The target is a putative RNase H-like HicB family nuclease from Alphaproteobacteria.

Target sequence: MLYYGILDGSGEVWGVRIPDLPGCHGGGATAAAAIADALTAAAEWIGDGEAPQPRPMVEVVALAEAGDVVVMVPVQRDAGL

Starting nanobody, numbered sequentially along the chain: QVQLQESGGGLVQAGGSLRLSCAASGSISRIQMMGWYRQAPGKEREFVAGILRDGSTNYADSVKGRFTISRDNDTVYLQMNSLKPEDTAVYYCAALGLRVDDFMLMLVYWGQGTQVTVSS

Predicted structure:
């Protein structure tokens, strides 16, 4: 499954939110740390449950502010697709 | 590092046409997509049309058959035909710059917006 997150922040305060996973957030002192935290948070948010259908990238872009970064947030899927 | 300049907005009667332009300048070599979004007063910004580097296009359902996106070099156009009052909005040009070095990051760039007003 490929979700799109929105990375924002500056200096030492960074965050990623994932619109298709409500309440799922990553954070960190750098952009890279926030992205890594978001990958973990997305996996934990889904857990053993049914993963929501990702929305298209262009719809996530509509939610971004100037200077935001749209990031890819892959979540591992079972091999028995 | 990417500058986007929209033009072509204005006031038009319902059923009329407008052509929007968006010129990109600056560090444009990594732009993977350009497109148009719009925001009406009190509403969320919504996708209108996009064009990828390979020339493929995508449209919101509400504008299919009426709007056409095209590209000529670093300028993207939106031909808007059969305009309706519901098309009244500020139209924003967007560009996505792709960084493929170590991690897939898409920097979002916005233009300042151009007003389109469709009177009945």
């Amino acid at each position: 499954m490929l979700y799109y997150g929105i990375l924002d922040g500056s200096g030492e305060v960074w965050g990623v939110r994932i619109p298709d996973l409500p309440g799922c957030h990553g954070g960190g002192a750098t952009a890279a740390a926030a992205i890594a935290d978001a990958l973990t948070a997305a996996a934990e948010w889904i857990g053993d449950g049914e993963a929501p259908q990702p929305r298209p990238m262009v719809e996530v872009v509509a939610l971004a502010e100037a200077g935001d970064v749209v990031v890819m947030v892959p979540v591992q899927r079972d091999a028995g697709l | 590092q990417v500058q986007l300049q929209e033009s072509g907005g204005g006031l038009v009667q319902a059923g009329g046409s407008l052509r929007l332009s968006c010129a990109a300048s600056g560090s444009i070599s990594r732009i993977q997509m350009m497109g148009w979004y719009r925001q009406a007063p009190g509403k969320e910004r919504e996708f209108v049309a996009g064009i990828l580097r390979d020339g493929s296009t995508n449209y919101a359902d509400s504008v299919k058959g009426r709007f056409t996106i095209s590209r000529d070099n670093d300028t993207v156009y939106l031909q808007m035909n059969s305009l309706k009052p519901e098309d009244t909005a500020v139209y924003y040009c967007a560009a996505l710059g792709l960084r493929v070095d170590d991690f897939m990051l898409m920097l979002v760039y916005w233009g300042q917006g151009t007003q389109v007003t469709v009177s009945s």

Every structure here, like every gain, loss or tie in binding, is a computational estimate rather than a measurement.

## Trial 1: Leu96 and Leu107

Q: Is phenylalanine in place of both Leu96 and Leu107, in the binder's CDR3, tolerated without loss of predicted affinity?

A: No, predicted affinity falls sharply. Leu96 rests against the target's helical Met57 and Val61, while Leu107 only grazes target Asp68 and Val69. The variant cannot be placed reliably on the target. The rings may be too bulky, but neither can be blamed alone. The starting design remains the baseline.

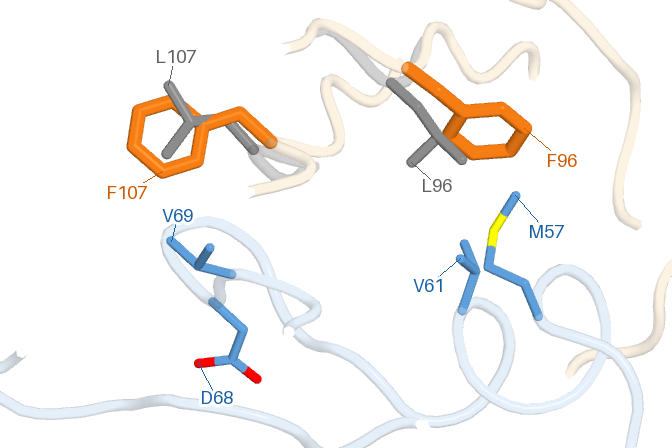
Phenylalanine in place of Leu96 and Leu107, with old side chains gray, new ones orange, and target Met57, Val61, Asp68 and Val69 blue. Only one of the repeated predictions is pictured each time, with dashes for its possible hydrogen bonds; the text counts only contacts that most of the models share.

## Trial 2: Met106

Q: Is the binder predicted to be weaker or stronger with leucine in place of Met106, in CDR3?

A: Stronger, as modelled. Leucine keeps the backbone hydrogen bond with target Val70 but gives up methionine's packing against target Tyr4 and Met57. Elsewhere, binder Arg45 gains hydrogen bonds to the backbone of target Ala62 and Ala64, and binder Val108 meets that same Ala64. A shorter nonpolar side chain may let the binder settle differently. This becomes the baseline.

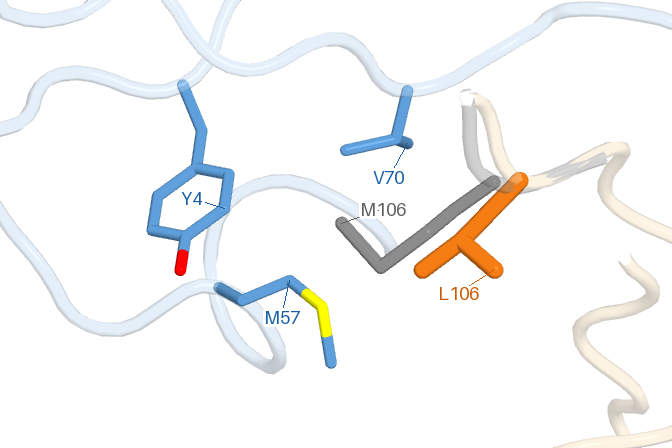
Leucine in place of Met106, with target Tyr4, Met57 and Val70.

## Trial 3: Leu106

Q: Does histidine in place of Leu106 hurt or help predicted binding?

A: It hurts, so leucine stays. Histidine preserves the backbone bond with target Val70 and adds contact with target Met57. Its polar ring may be a poorer match for these oily neighbours, despite the added contact.

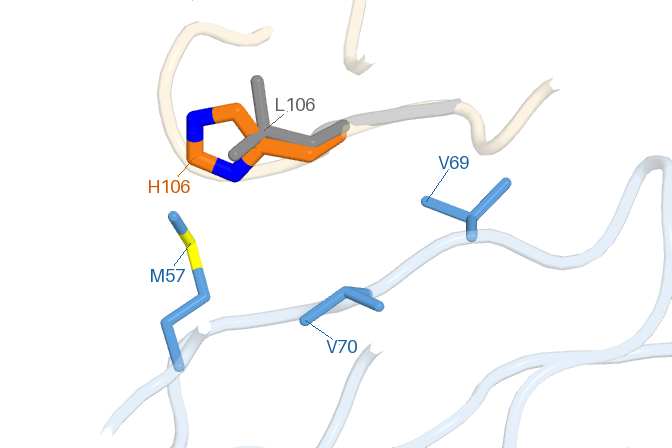
Histidine in place of Leu106, with target Met57, Val69 and Val70.

## Trial 4: Met104 and Leu107

Q: With phenylalanine in place of Met104 and histidine in place of Leu107, both in CDR3, is binding predicted to be tighter than the baseline's?

A: No, it is predicted to be looser. Met104 lies against target Met72, whereas phenylalanine only brushes that stretch. Binder position 107 shifts its contact from target Gly67 to Val69, and binder Arg45 loses its bond to target Ala62. Either mutation could be responsible, and neither is kept.

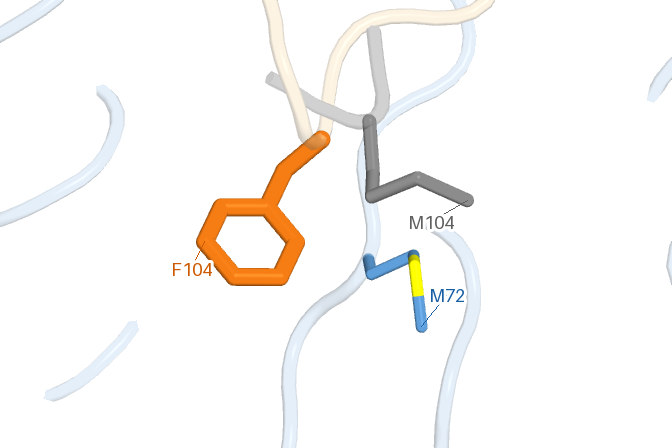
Phenylalanine in place of Met104, with target Met72.

## Trial 5: Val108

Q: Might phenylalanine in place of Val108, in CDR3, be expected to make binding poorer?

A: Yes, much poorer binding is expected. Valine nestles against target Ala64 while its backbone pairs with that of the target strand at Gly67 and Asp68. With phenylalanine, no dependable bound arrangement emerges, perhaps because the ring cannot fit where the backbones meet. Valine stays.

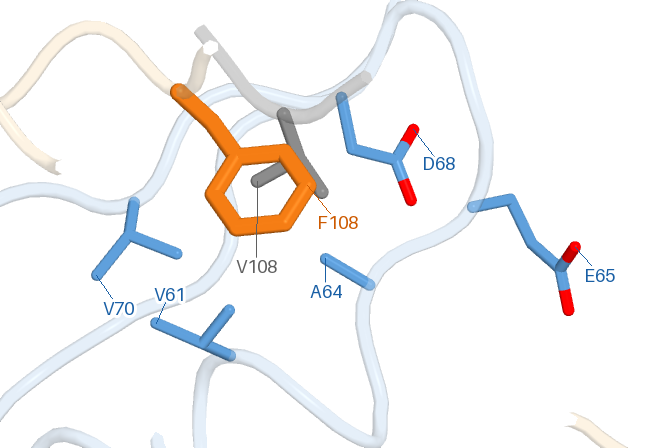
Phenylalanine in place of Val108, with target Val61, Ala64, Glu65, Asp68 and Val70.

## Trial 6: Leu96

Q: Is tyrosine in place of Leu96 tolerated without loss of predicted affinity?

A: No, the predicted loss is large. Leucine offers a compact nonpolar surface to target Met57 and Val61, and the tyrosine variant has no trustworthy bound structure. A large ring with a polar tip plausibly suits this helix face badly. The baseline holds.

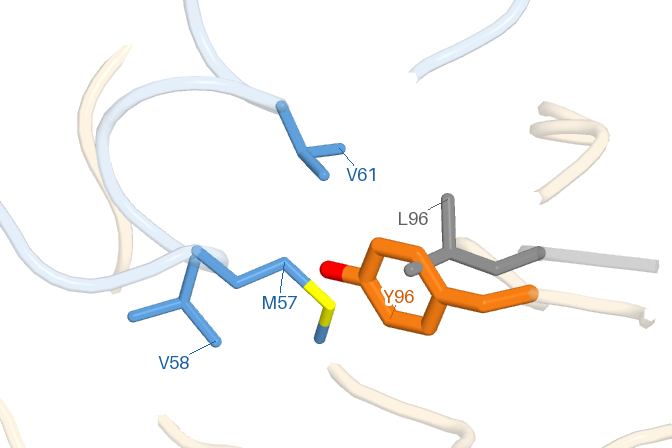
Tyrosine in place of Leu96, with target Met57, Val58 and Val61.

## Trial 7: Val108

Q: Weaker or stronger in prediction: the binder with alanine in place of Val108?

A: Far weaker, as computed, so valine stays. Alanine could in principle make the same backbone bonds to target Gly67 and Asp68, yet the variant finds no convincing position. Valine's packing against target Ala64, or its preference for an extended backbone, may support that pairing.

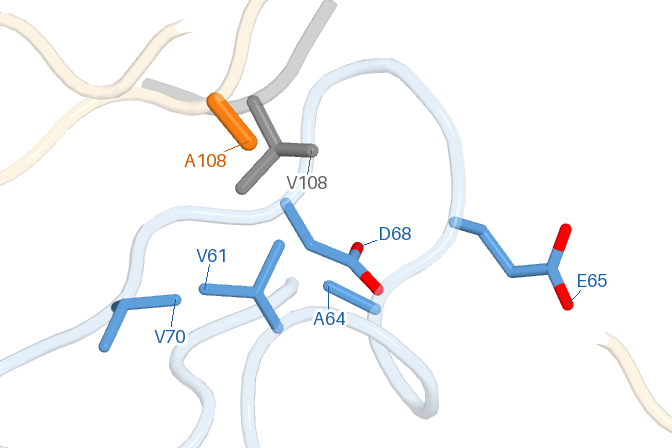
Alanine in place of Val108, with target Val61, Ala64, Glu65, Asp68 and Val70.

## Trial 8: Leu106

Q: Does glutamate in place of Leu106 hurt or help modelled binding?

A: It hurts badly and is dropped. Both residues make the same backbone bond with target Val70, so the contacts do not explain the result. One possibility is the cost of drawing a charge out of water beside a nonpolar surface.

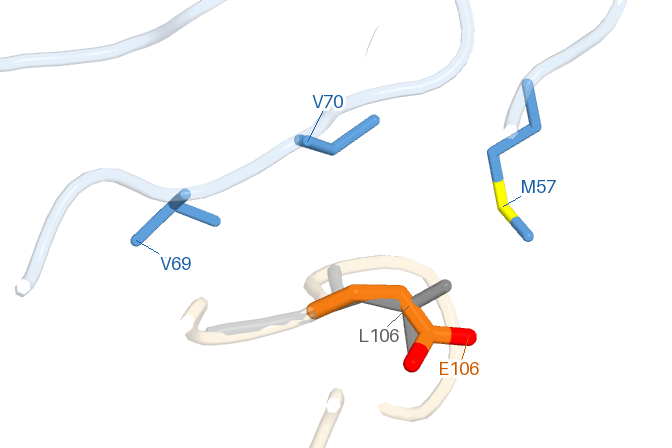
Glutamate in place of Leu106, with target Met57, Val69 and Val70.

## Trial 9: Met33

Q: Does glycine in place of Met33, in CDR1, give tighter predicted binding than the baseline?

A: No, predicted binding is less tight. Methionine leans on Val58 of the target helix, while glycine makes no lasting contact. Binder Arg45 also loses its bonds to target Ala62 and Ala64, and binder Val108 comes away from the latter. Methionine may help seat the wider interface, and it is retained.

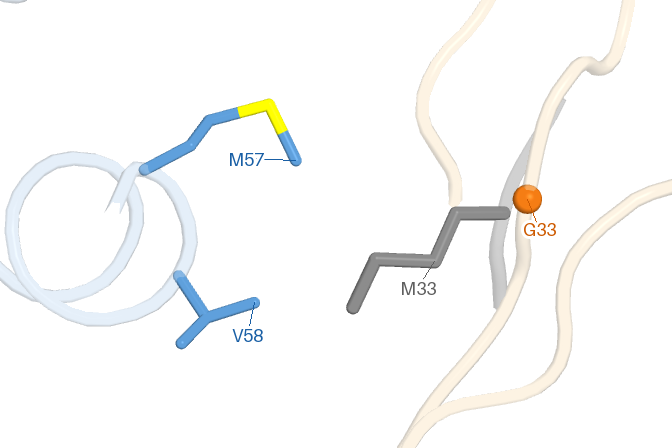
Glycine in place of Met33, with target Met57 and Val58.

## Trial 10: Val108

Q: Might the variant with threonine in place of Val108 be expected to bind more poorly?

A: Yes, far poorer binding is expected. Threonine bonds to the backbone of target Asp68 but lacks valine's contacts with target Ala64 and Gly67. Binder Leu107 loses its packing against that Gly67, and framework Trp110 its hydrogen bond to that Ala64, although binder Leu106 gains packing with target Val70. Threonine has nearly valine's shape, which points to its hydroxyl as the problem. The baseline is unchanged.

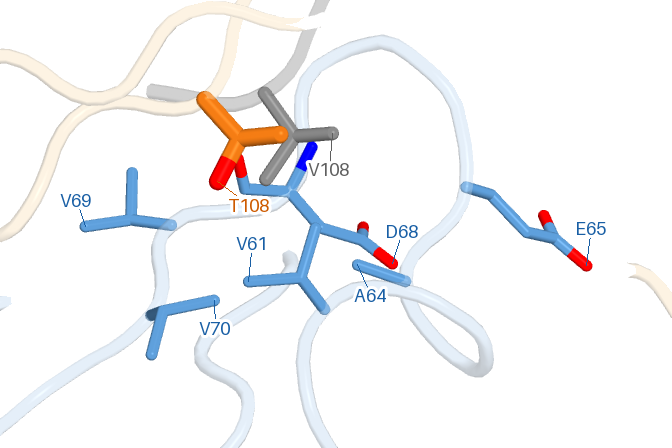
Threonine in place of Val108, with target Val61, Ala64, Asp68 and Val70.

## Trial 11: Val108

Q: Is isoleucine in place of Val108 tolerated without loss of computed affinity?

A: No, computed affinity drops steeply. Isoleucine touches target Val61 and Val70 instead of Ala64, and the backbone bonds with target Gly67 and Asp68 vanish. Binder Leu106 reaches target Met57, but Leu107 and Trp110 suffer the same losses as with threonine, and binder Arg45 releases target Ala62. Even one extra carbon may push the backbones apart. Valine stays.

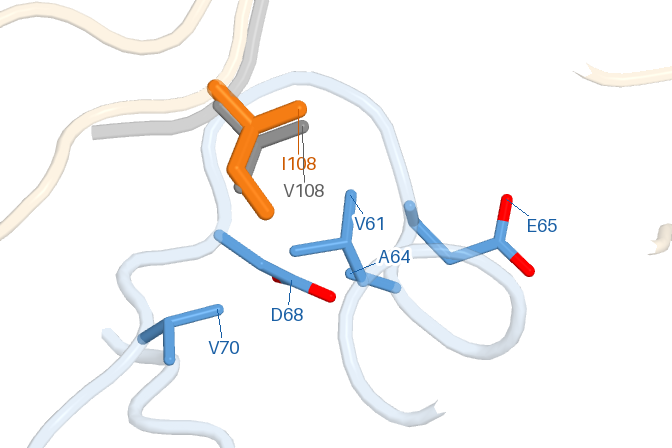
Isoleucine in place of Val108, with target Val61, Ala64, Asp68 and Val70.

## Trial 12: Val108

Q: Is the binder predicted to be weaker or stronger with leucine in place of Val108?

A: Much weaker, as modelled. Leucine trades valine's contacts, backbone bonds included, for packing against target Val61. Binder Leu96 and Leu106 gain packing with target Val70, and Leu106 also with target Met72, but the Leu107 and Trp110 losses recur. New hydrophobic contacts apparently cannot replace the close fit around the target's Ala64 and Gly67. The baseline stands.

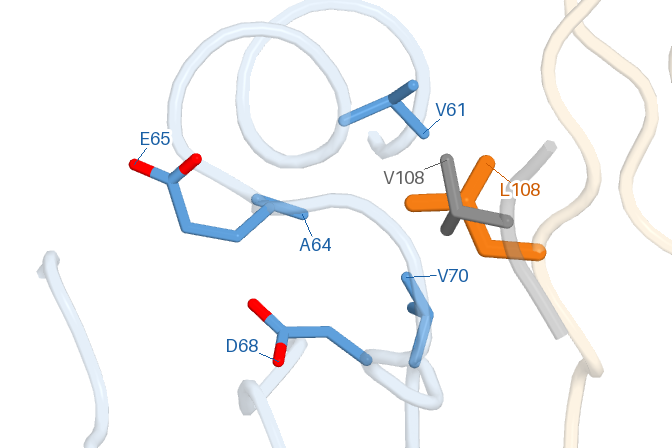
Leucine in place of Val108, with target Val61, Ala64, Asp68 and Val70.

## Trial 13: Leu96 and Leu106

Q: Do glutamine in place of Leu96 and arginine in place of Leu106 hurt or help predicted binding?

A: Together they hurt severely, and both are discarded. In the baseline, Leu96 covers target Met57 and Val61, and Leu106 pairs with the backbone of target Val70. The variant's placement is too uncertain to read contacts from. Both mutations bring polar groups to nonpolar surroundings, a plausible cost that cannot be divided between them.

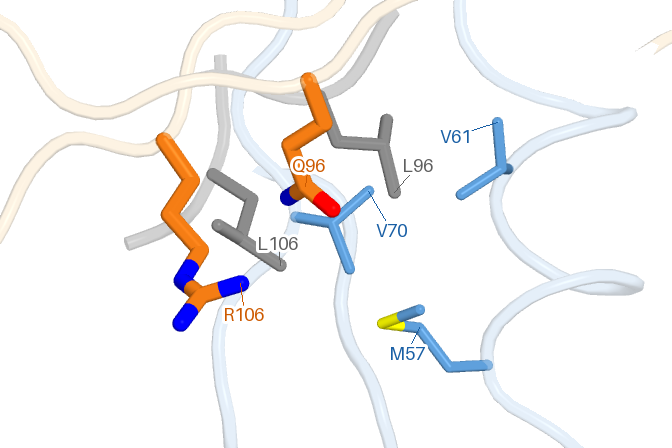
Glutamine in place of Leu96 and arginine in place of Leu106, laid onto the earlier design's pose, with target Met57, Val61 and Val70.

## Trial 14: Leu96 and Leu105

Q: With arginine in place of Leu96 and phenylalanine in place of Leu105, both in CDR3, is modelled binding tighter than the baseline's?

A: No, it is predicted to be far looser. Leu96 normally meets target Met57 and Val61, and Leu105 the target strand at Val69 and Val71, but this variant yields no reliable complex. A charge against the helix could be responsible, as could a ring against the strand. Neither mutation is kept.

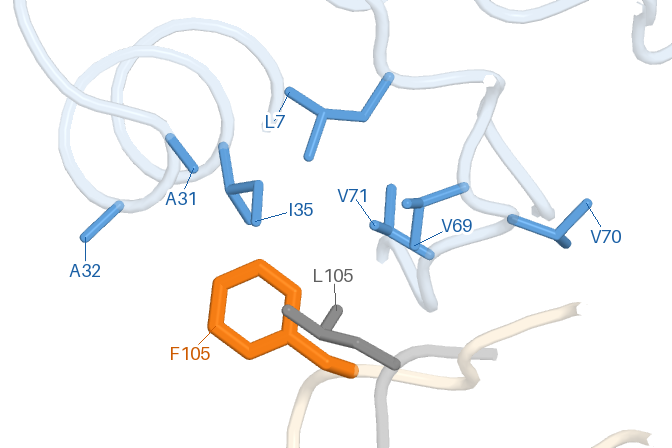
Phenylalanine in place of Leu105, with target Leu7, Ala31, Ile35, Val69 and Val71.

## Trial 15: Leu105

Q: Might isoleucine in place of Leu105 be expected to weaken binding?

A: Yes, a large loss is expected, so leucine stays. Isoleucine keeps contact with target Val69 but exchanges target Val71 for Ile35. Binder Leu106 gains packing with target Tyr4, Met57 and Val70, while binder Arg45 loses its bonds to target Ala62 and Ala64, and binder Leu107 leaves target Gly67. Branching close to the backbone may shift how CDR3 lies on the strand.

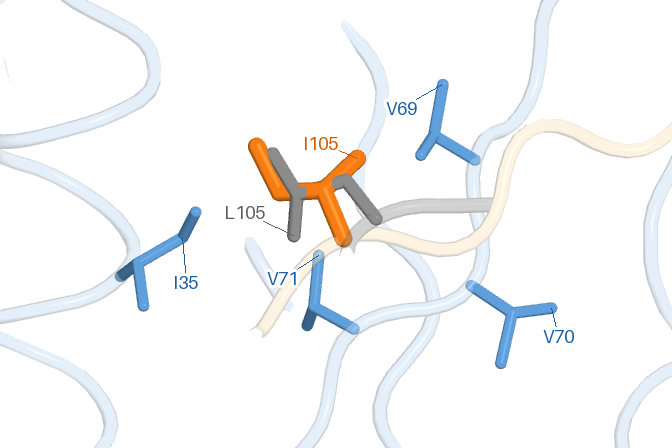
Isoleucine in place of Leu105, with target Ile35, Val69, Val70 and Val71.

## Trial 16: Leu105

Q: Is glycine in place of Leu105 tolerated without loss of predicted affinity?

A: Yes, and predicted affinity even improves greatly. Leucine's packing against target Val69 and Val71 dwindles to a light touch along the strand, while binder Leu106 gains contact with target Met57. These contacts alone hardly explain so large a gain. Glycine may relieve crowding or let the backbone adopt a more comfortable shape. This is the new baseline.

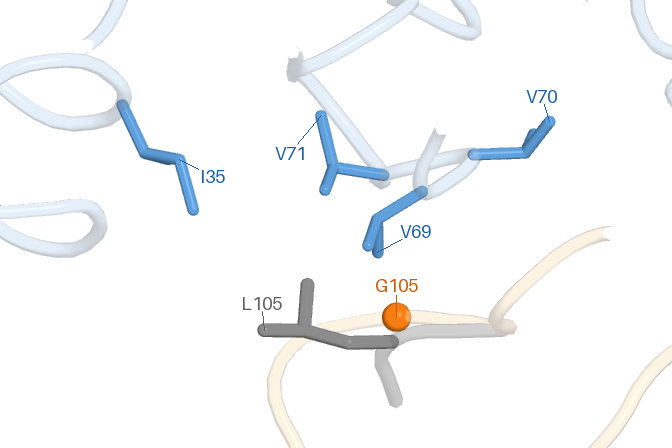
Glycine in place of Leu105, with target Ile35, Val69, Val70 and Val71.

## Trial 17: Leu98

Q: Weaker or stronger in prediction: the binder with alanine in place of Leu98, in CDR3?

A: Neither; predicted binding is about the same. This position has no persistent contact with the target before or after, which probably explains why trimming it matters so little. The mutation is not carried forward.

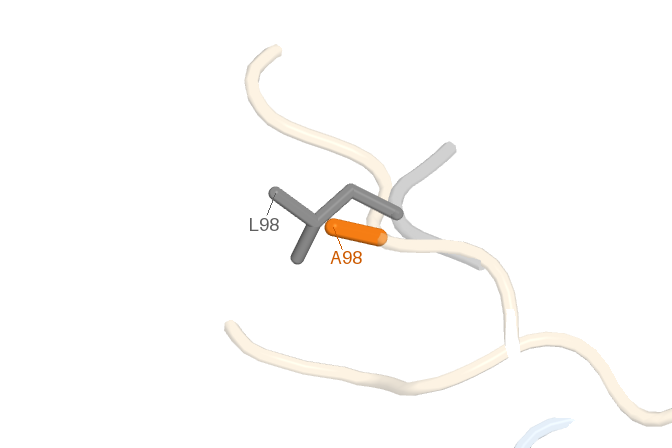
Alanine in place of Leu98, with no target residue close enough to draw.

## Trial 18: Arg99 and Leu107

Q: With valine in place of Arg99 and arginine in place of Leu107, both in CDR3, is binding predicted to be tighter than the baseline's?

A: Yes, tighter binding is predicted, and both mutations are kept. Arg99 lies against target Val69, whereas valine has no consistent contact. The new Arg107 takes up that Val69 contact, retains leucine's packing against target Gly67 and adds a hydrogen bond to its backbone. Binder Phe103 now settles against the target's nonpolar Leu7, Ile35 and Val71. The loop may have rearranged, but neither mutation can be credited alone.

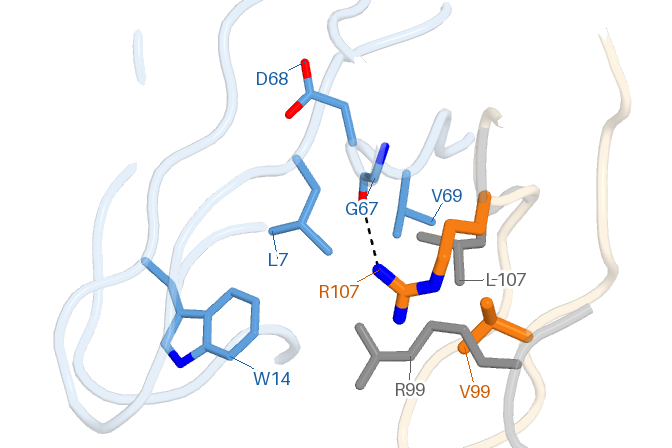
Valine in place of Arg99 and arginine in place of Leu107, with target Leu7, Trp14, Gly67, Asp68 and Val69.

## What this target wants

The best design carries Val99, Gly105, Leu106 and Arg107. It is predicted to bind far better than the starting nanobody, with a confidently modelled interface.

Final sequence: QVQLQESGGGLVQAGGSLRLSCAASGSISRIQMMGWYRQAPGKEREFVAGILRDGSTNYADSVKGRFTISRDNDTVYLQMNSLKPEDTAVYYCAALGLVVDDFMGLRVYWGQGTQVTVSS

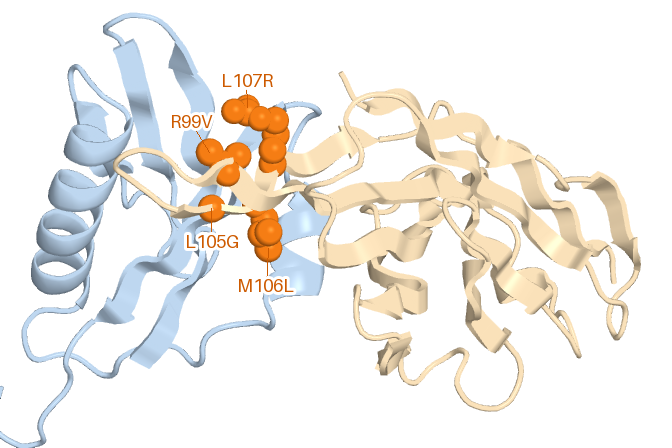
The whole final complex, with the target pale blue, the binder pale orange and the side chains that differ from the start as orange spheres.

The predictions favor a hydrophobic cover for the target helix at Met57, Val58, Val61 and Ala62, supplied by binder Met33, Tyr37, Phe47, Leu96 and Trp110. The framework's Tyr37, Arg45 and Trp110 add hydrogen bonds to the target backbone, though no trial varies them. Along the target strand, binder Leu106 and Val108 pair backbone to backbone, Arg107 bonds to target Gly67, and Phe103 covers target Leu7, Ala31, Ile35 and Val71.

On the binder, the favored side chains are leucine at 96 and 106, methionine over glycine at 33, and specifically valine at 108, where the smaller, larger and more polar alternatives all fare far worse. Glycine is preferred at 105, and arginine at 107 is favored in combination with valine at 99. The predictions argue against rings or polar groups at 96, polar or charged residues at 106, isoleucine at 105, and extra packing that comes at the expense of the backbone pairing.